Client: What surface of the target does this antibody Fv cover?

Consultant: A tyrosine-rich patch of strands and loops on a fibronectin type III domain-containing protein from Bacillus subtilis. The structures and binding effects here come from calculation, not experiment.

Client: Here is the target: MTGTTYVLPTAGATHYSVRVSAVNEVGESPKSQPVEFTAPPDAPQNLQYHDLTSKSVKLTWDVVEGAQKYYIYRYSIKIVETTELTWSTTYLQPGKAYNFYVTAVGEGGESKQSNWIYFTAPAEEPQT

And the starting Fv, numbered sequentially along each chain: VH: EVQLVESGGGLVQPGGSLRLSCAASGFTFDNPEMHWVRQAPGKGLEWVGWIEMYPDFKDYADSVKGRFTISADTSKNTAYLQMNSLRAEDTAVYYCARVENYSYYWGQGTLVTVSS VL: DIQMTQSPSSLSASVGDRVTITCRASQDKYSSFAWYQQKPGKAPKLLIYSTTTLQSGVPSRFSGSGSGTDFTLTISSLQPEDFATYYCQQVSINFHTFGQGTKVEIK

Here is the predicted structure of the unmutated complex.
Amino acid sequence: MTGTTYVLPTAGATHYSVRVSAVNEVGESPKSQPVEFTAPPDAPQNLQYHDLTSKSVKLTWDVVEGAQKYYIYRYSIKIVETTELTWSTTYLQPGKAYNFYVTAVGEGGESKQSNWIYFTAPAEEPQT
Amino acid sequence: EVQLVESGGGLVQPGGSLRLSCAASGFTFDNPEMHWVRQAPGKGLEWVGWIEMYPDFKDYADSVKGRFTISADTSKNTAYLQMNSLRAEDTAVYYCARVENYSYYWGQGTLVTVSS
Amino acid sequence: DIQMTQSPSSLSASVGDRVTITCRASQDKYSSFAWYQQKPGKAPKLLIYSTTTLQSGVPSRFSGSGSGTDFTLTISSLQPEDFATYYCQQVSINFHTFGQGTKVEIK
Repeated sequence: MTGTTYVLPTAGATHYSVRVSAVNEVGESPKSQPVEFTAPPDAPQNLQYHDLTSKSVKLTWDVVEGAQKYYIYRYSIKIVETTELTWSTTYLQPGKAYNFYVTAVGEGGESKQSNWIYFTAPAEEPQT
Repeated sequence: EVQLVESGGGLVQPGGSLRLSCAASGFTFDNPEMHWVRQAPGKGLEWVGWIEMYPDFKDYADSVKGRFTISADTSKNTAYLQMNSLRAEDTAVYYCARVENYSYYWGQGTLVTVSS
Repeated sequence: DIQMTQSPSSLSASVGDRVTITCRASQDKYSSFAWYQQKPGKAPKLLIYSTTTLQSGVPSRFSGSGSGTDFTLTISSLQPEDFATYYCQQVSINFHTFGQGTKVEIK
């Protein structure tokens, strides 16, 4: 490469040791000292919602290799931190719209977003 | 460079209507999450509502529900606030805001005055 | 809507003072908290999000703390540019709410 930057493709949660050298008409320089890092985990997959009622819902997603925990976002703001692959709540409001996504967090940092989910909690049935 | 510019504010009589626009640049409206926040003169901030364009999910504060409608046009990178049945207590500077990379980006605001 | 209580409503302080502003949040599940600075005629500026995390470019003299229903913004050594109005915000699973503001004035 002839520039001073390179974007290295990485696998999620993988440890890397990277060195560089300069090349000219005379030859290749000695390699640099290694740079060590671990890539963030891959983004969670298959975020889904289940068992939706006027006040409750259950979320599930697939395990992510190298994840130590997961963050759940509402309004693009973190509202939950968990080590589980599921999260349930009974604190929905009837008729309200909801959006969520999840990230995985590991040694290398926080992943990109999962797929987003969207739903409207059903209206509460009138009491008779 | 992310920039939000509100427009459409002005003087309106009680019971009237007004439409605000929020033009955005420096980011894409593929699936915009946009918020409206208002501030009455000498008062604090009040969240008005939000929109997620695809699949068109919206929510509003109770104080404006049924009177205000939020919309967006991703082809124009613009969000809108349609205000109907305006009341004196709706007098405020109206800001649009977007969350990106854990930061709120705010416009400079547009003043709406509801007065007879 | 849920109203948050922010105190004091105003305070007078000198450059170099330690300033503490508190916010009592409504009890709701799955909340995140933020602090904003606003100067006259300007849009609010984010200082702290997720209760304790400093926004990029914000001086380290600002800090956030708290849990449950009681949250605090601290300015460790007030500077001339810090005279402004400060707002807390609670974002929960169900609502967005701002405090009423605290005006910090020159003594």

What does alanine in place of heavy-chain Pro55, in CDR-H2, do?

Consultant: Predicted affinity increases, so this mutant becomes the running best. Both residues lie against the target's Tyr118, so the contacts don't explain the gain. Removing proline's ring may let the loop settle more comfortably.

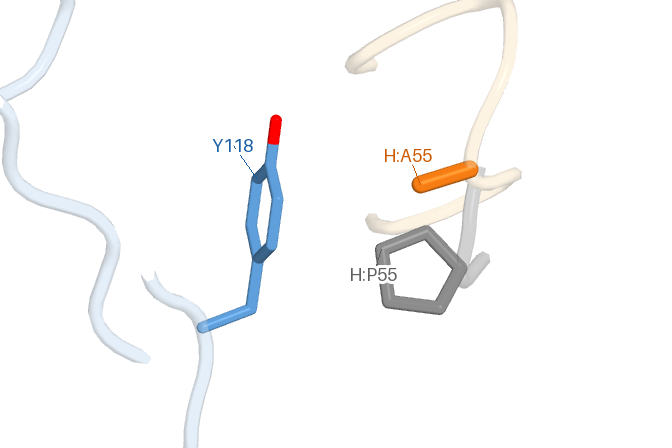
Alanine in place of heavy-chain Pro55 beside Tyr118, with the old side chain gray, the new orange and the target blue. Each close-up shows one of several predicted models, with close polar atoms joined by dashes; the discussion ignores those that don't recur across predictions.

Client: With Ala55 kept, what about aspartate in place of heavy-chain Glu33, in CDR-H1?

Consultant: Predicted affinity holds level, and the swap is set aside. The shorter acid rests against less of the target, losing Trp116, but keeps its contact with Tyr75 and its hydrogen bonds to Ser76 and Asn99, which may matter more.

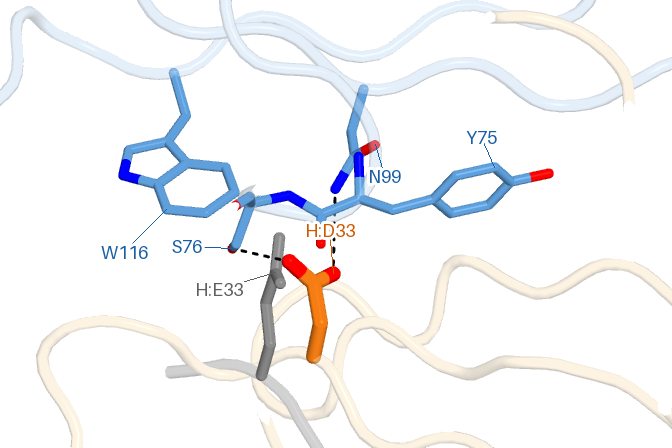
Aspartate in place of heavy-chain Glu33, with target Tyr75, Ser76, Asn99 and Trp116.

Client: And glycine in place of heavy-chain Tyr102, in CDR-H3?

Consultant: There is no real change in predicted affinity. The tyrosine leans on the target's Tyr73, while glycine makes no lasting contact, so that aromatic pairing seems dispensable.

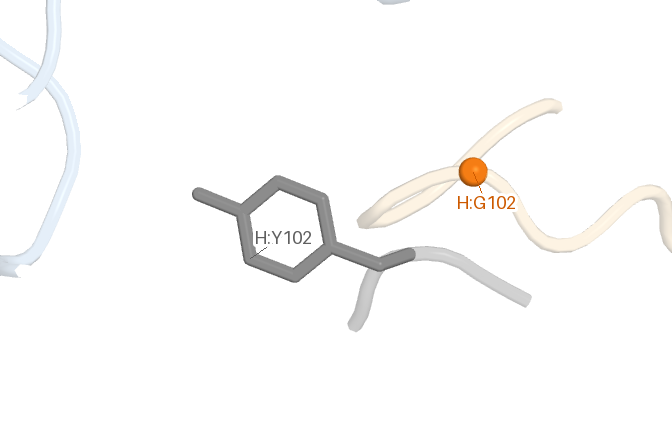
Glycine in place of heavy-chain Tyr102, with the old binder overlaid on the new pose.

Client: Aspartate in place of light-chain Asn94, in CDR-L3?

Consultant: Predicted affinity decreases sharply, and the mutant's placement is too uncertain to describe. Asparagine touches the target's Gln93 and hydrogen-bonds to Tyr98, the backbone of Tyr91 and, through its own backbone, Lys96. Aspartate adds a charge and lacks the amide's hydrogen-bond donor, which could undo that network.

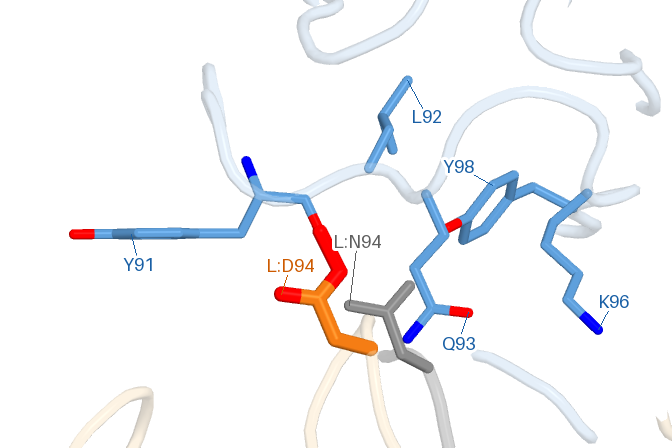
Aspartate in place of light-chain Asn94, with target Tyr91, Gln93, Lys96 and Tyr98.

Client: How does leucine in place of heavy-chain Phe57, in CDR-H2, fare?

Consultant: About the same in predicted affinity. Leucine keeps the target's Ala97 and Tyr118 but lets go of Tyr98 and Phe119, as some contacts shift elsewhere. A smaller hydrophobic group apparently suffices.

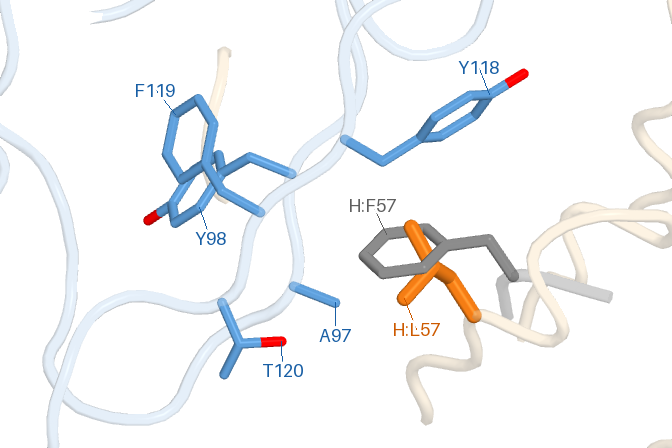
Leucine in place of heavy-chain Phe57, with target Ala97, Tyr98, Tyr118 and Phe119.

Client: Leucine in place of light-chain Phe95, in CDR-L3?

Consultant: Predicted affinity stays put. Phenylalanine only grazes the target's Gln93, and leucine only brushes its Tyr75, so neither seems to contribute much directly.

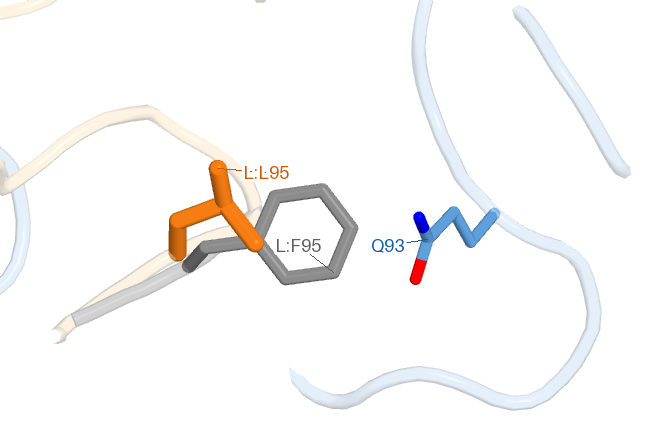
Leucine in place of light-chain Phe95, near target Gln93.

Client: What about serine in place of heavy-chain Tyr102?

Consultant: This leaves predicted affinity essentially unchanged. Like glycine, serine gives up the target's Tyr73 and finds no steady partner, again suggesting the ring is optional. Ala55 remains the only swap carried forward.

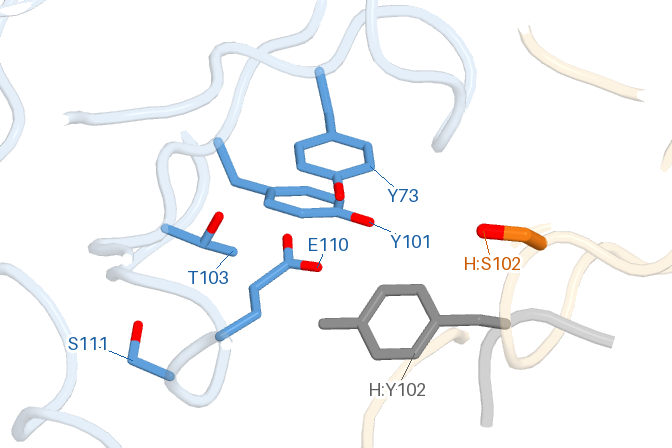
Serine in place of heavy-chain Tyr102, with target Tyr73, Glu110 and nearby residues.

Client: Suppose aspartate in place of heavy-chain Glu33 comes with glutamine in place of light-chain Val91, in CDR-L3?

Consultant: The pair increases predicted affinity, and both swaps join the running best. Asp33 behaves as before, and glutamine sits against the target's Ile77 as valine does. Elsewhere, light-chain Asn94 gains a backbone hydrogen bond to target Tyr75, while heavy-chain Trp50 and Asp59 settle against target Ala97 and Lys96. Since Asp33 alone is neutral, glutamine probably makes the difference, though it may need its partner.

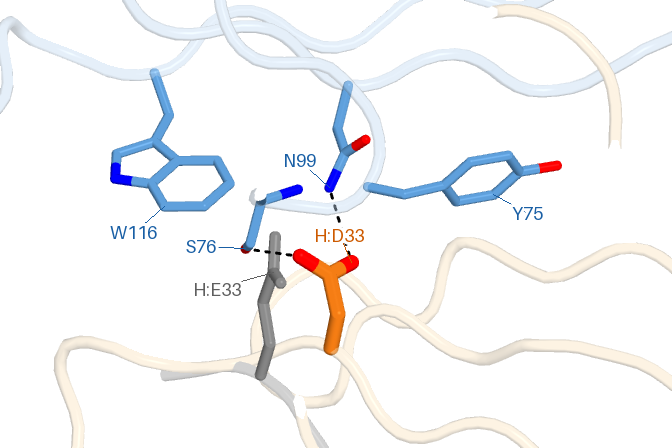
Aspartate in place of heavy-chain Glu33 in the double mutant, with target Tyr75, Ser76, Asn99 and Trp116.

Client: From there, arginine in place of heavy-chain Asn101, in CDR-H3?

Consultant: Predicted affinity hardly moves, so asparagine stays. It has no stable target contact, whereas arginine reaches Tyr73, forms a salt bridge with Glu110 and hydrogen-bonds to the Ser111 backbone. The cost of shedding water and pinning a flexible side chain may cancel those gains.

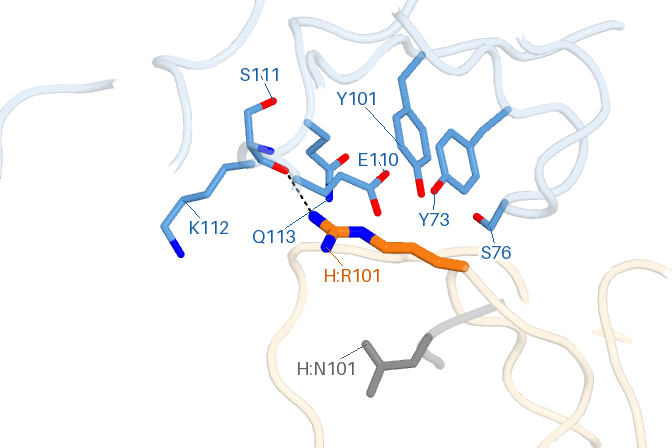
Arginine in place of heavy-chain Asn101, with target Tyr73, Glu110 and Ser111 and the old binder overlaid on the new pose.

Client: Tyrosine in place of heavy-chain Glu52, in CDR-H2, together with valine in place of heavy-chain Tyr104, in CDR-H3?

Consultant: A large decrease in predicted affinity follows. Tyr52 touches the target's Trp116 and Tyr118 but loses glutamate's hydrogen bond to Tyr118, and Val104 loses a faint contact with target Ile77. Other CDR-H2 contacts also slip. The missing hydrogen bond is a plausible cause, but this mutant can't separate the swaps.

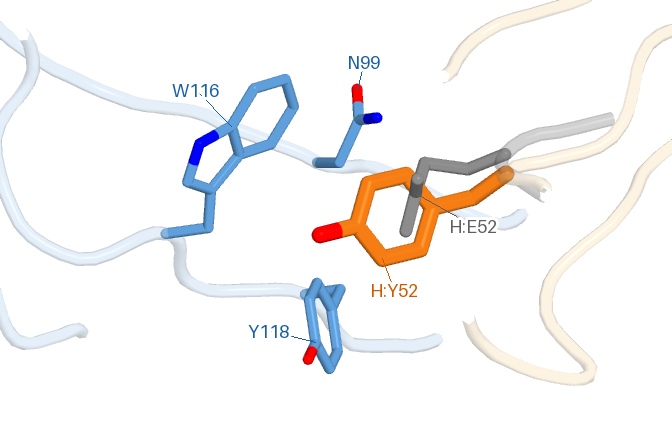
Tyrosine in place of heavy-chain Glu52, with target Asn99, Trp116 and Tyr118.

Client: Glutamate in place of light-chain Tyr30, in CDR-L1?

Consultant: Here predicted affinity decreases. Tyrosine covers the target's Ile79, Val80, Trp87 and Thr89, while glutamate offers only a hydrogen bond to Trp87. Heavy-chain Asp59 also loses its salt bridge with target Lys96. A broad ring probably suits this largely hydrophobic patch better than a charge does.

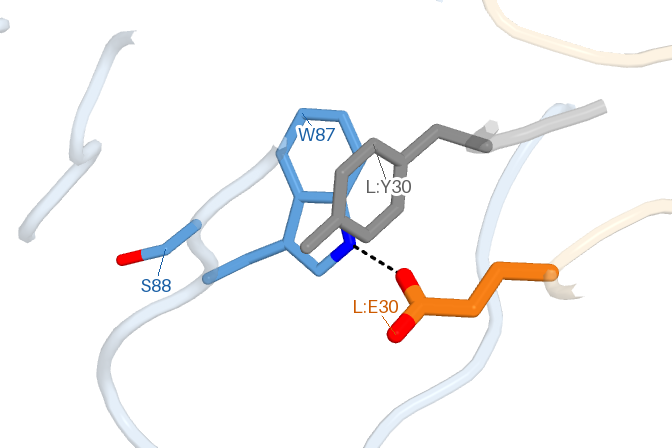
Glutamate in place of light-chain Tyr30, with target Trp87 and Ser88 and the old binder overlaid on the new pose.

Client: Asparagine in place of heavy-chain Glu52?

Consultant: Predicted affinity decreases steeply. The shorter, neutral side chain scarcely reaches the target's Tyr118, and heavy-chain Asp33 loses its hold on target Tyr75 and the Ser76 backbone. Both replacements for Glu52 lose the hydrogen bond to Tyr118, suggesting that glutamate's reach and charge anchor this region.

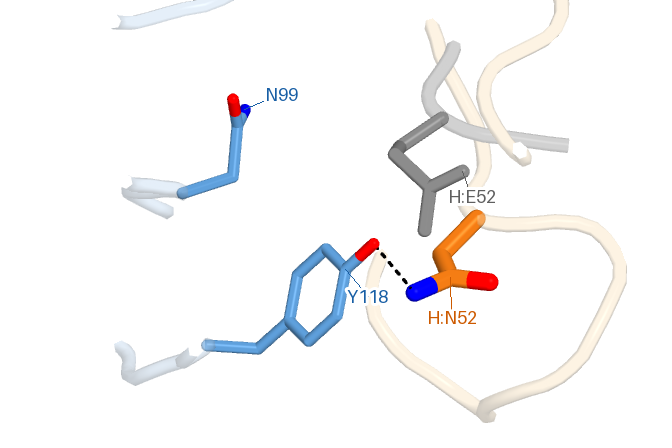
Asparagine in place of heavy-chain Glu52, with target Asn99 and Tyr118.

Client: Arginine in place of both heavy-chain Tyr54, in CDR-H2, and heavy-chain Asn101?

Consultant: No appreciable shift in predicted affinity, so neither is kept. Where the original residues have no steady partners, Arg54 meets the target's Trp116 and Arg101 pairs with its Glu110. Heavy-chain Asp33 and Tyr102 lose contacts, perhaps offsetting this.

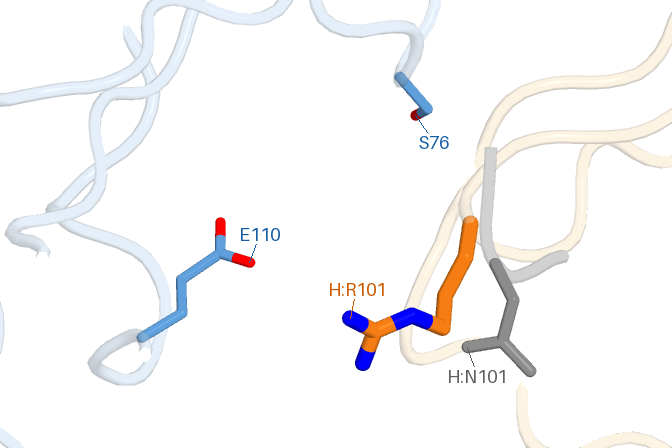
Arginine in place of heavy-chain Asn101 in the double mutant, with target Ser76 and Glu110.

Client: And serine in place of light-chain Gln91?

Consultant: That decreases predicted affinity. Serine still touches the target's Ile77, but light-chain Asn94 loses its backbone hydrogen bond to target Tyr75, and heavy-chain Val99 parts from target Ser76. That bond is also absent with valine, so the longer glutamine may help position CDR-L3.

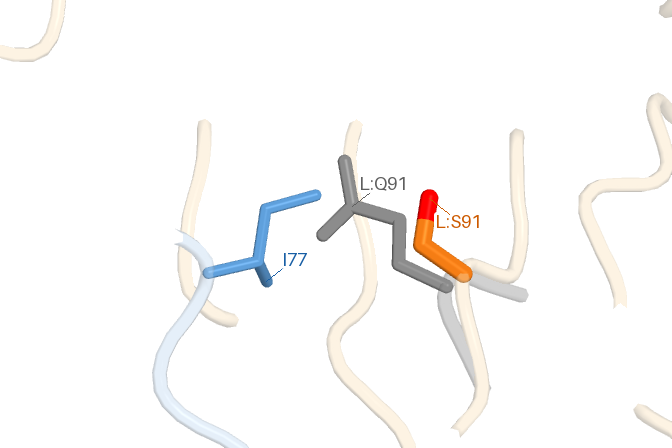
Serine in place of light-chain Gln91, beside target Ile77.

Client: Which design is best overall?

Consultant: The one with heavy-chain Asp33 and Ala55 and light-chain Gln91. Its predicted affinity increases greatly over the start, and its interface is modelled with confidence. Its sequence is: VH: EVQLVESGGGLVQPGGSLRLSCAASGFTFDNPDMHWVRQAPGKGLEWVGWIEMYADFKDYADSVKGRFTISADTSKNTAYLQMNSLRAEDTAVYYCARVENYSYYWGQGTLVTVSS VL: DIQMTQSPSSLSASVGDRVTITCRASQDKYSSFAWYQQKPGKAPKLLIYSTTTLQSGVPSRFSGSGSGTDFTLTISSLQPEDFATYYCQQQSINFHTFGQGTKVEIK

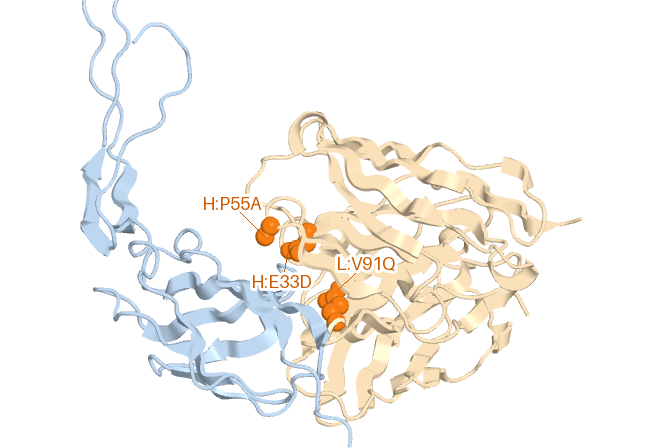
The final complex, with the target pale blue, the binder pale orange and the changed side chains as orange spheres.

Client: So what does this target want from a binder?

Consultant: In the heavy chain, the predictions favor glutamate at 52 to hydrogen-bond with target Tyr118, and alanine over proline at 55. Either acid serves at 33, facing target Ser76 and Asn99, as does phenylalanine or leucine at 57. In the light chain, they favor an aromatic ring at 30 over target Ile79, Val80 and Trp87, glutamine at 91 beside Ile77, and a neutral amide at 94 bonding to Tyr91 and Tyr98.

They argue against acids at light-chain 30 or 94, serine at light-chain 91, and giving up heavy-chain Glu52. Heavy-chain 102 and light-chain 95 look tolerant, and an added salt bridge to target Glu110 brings no predicted benefit.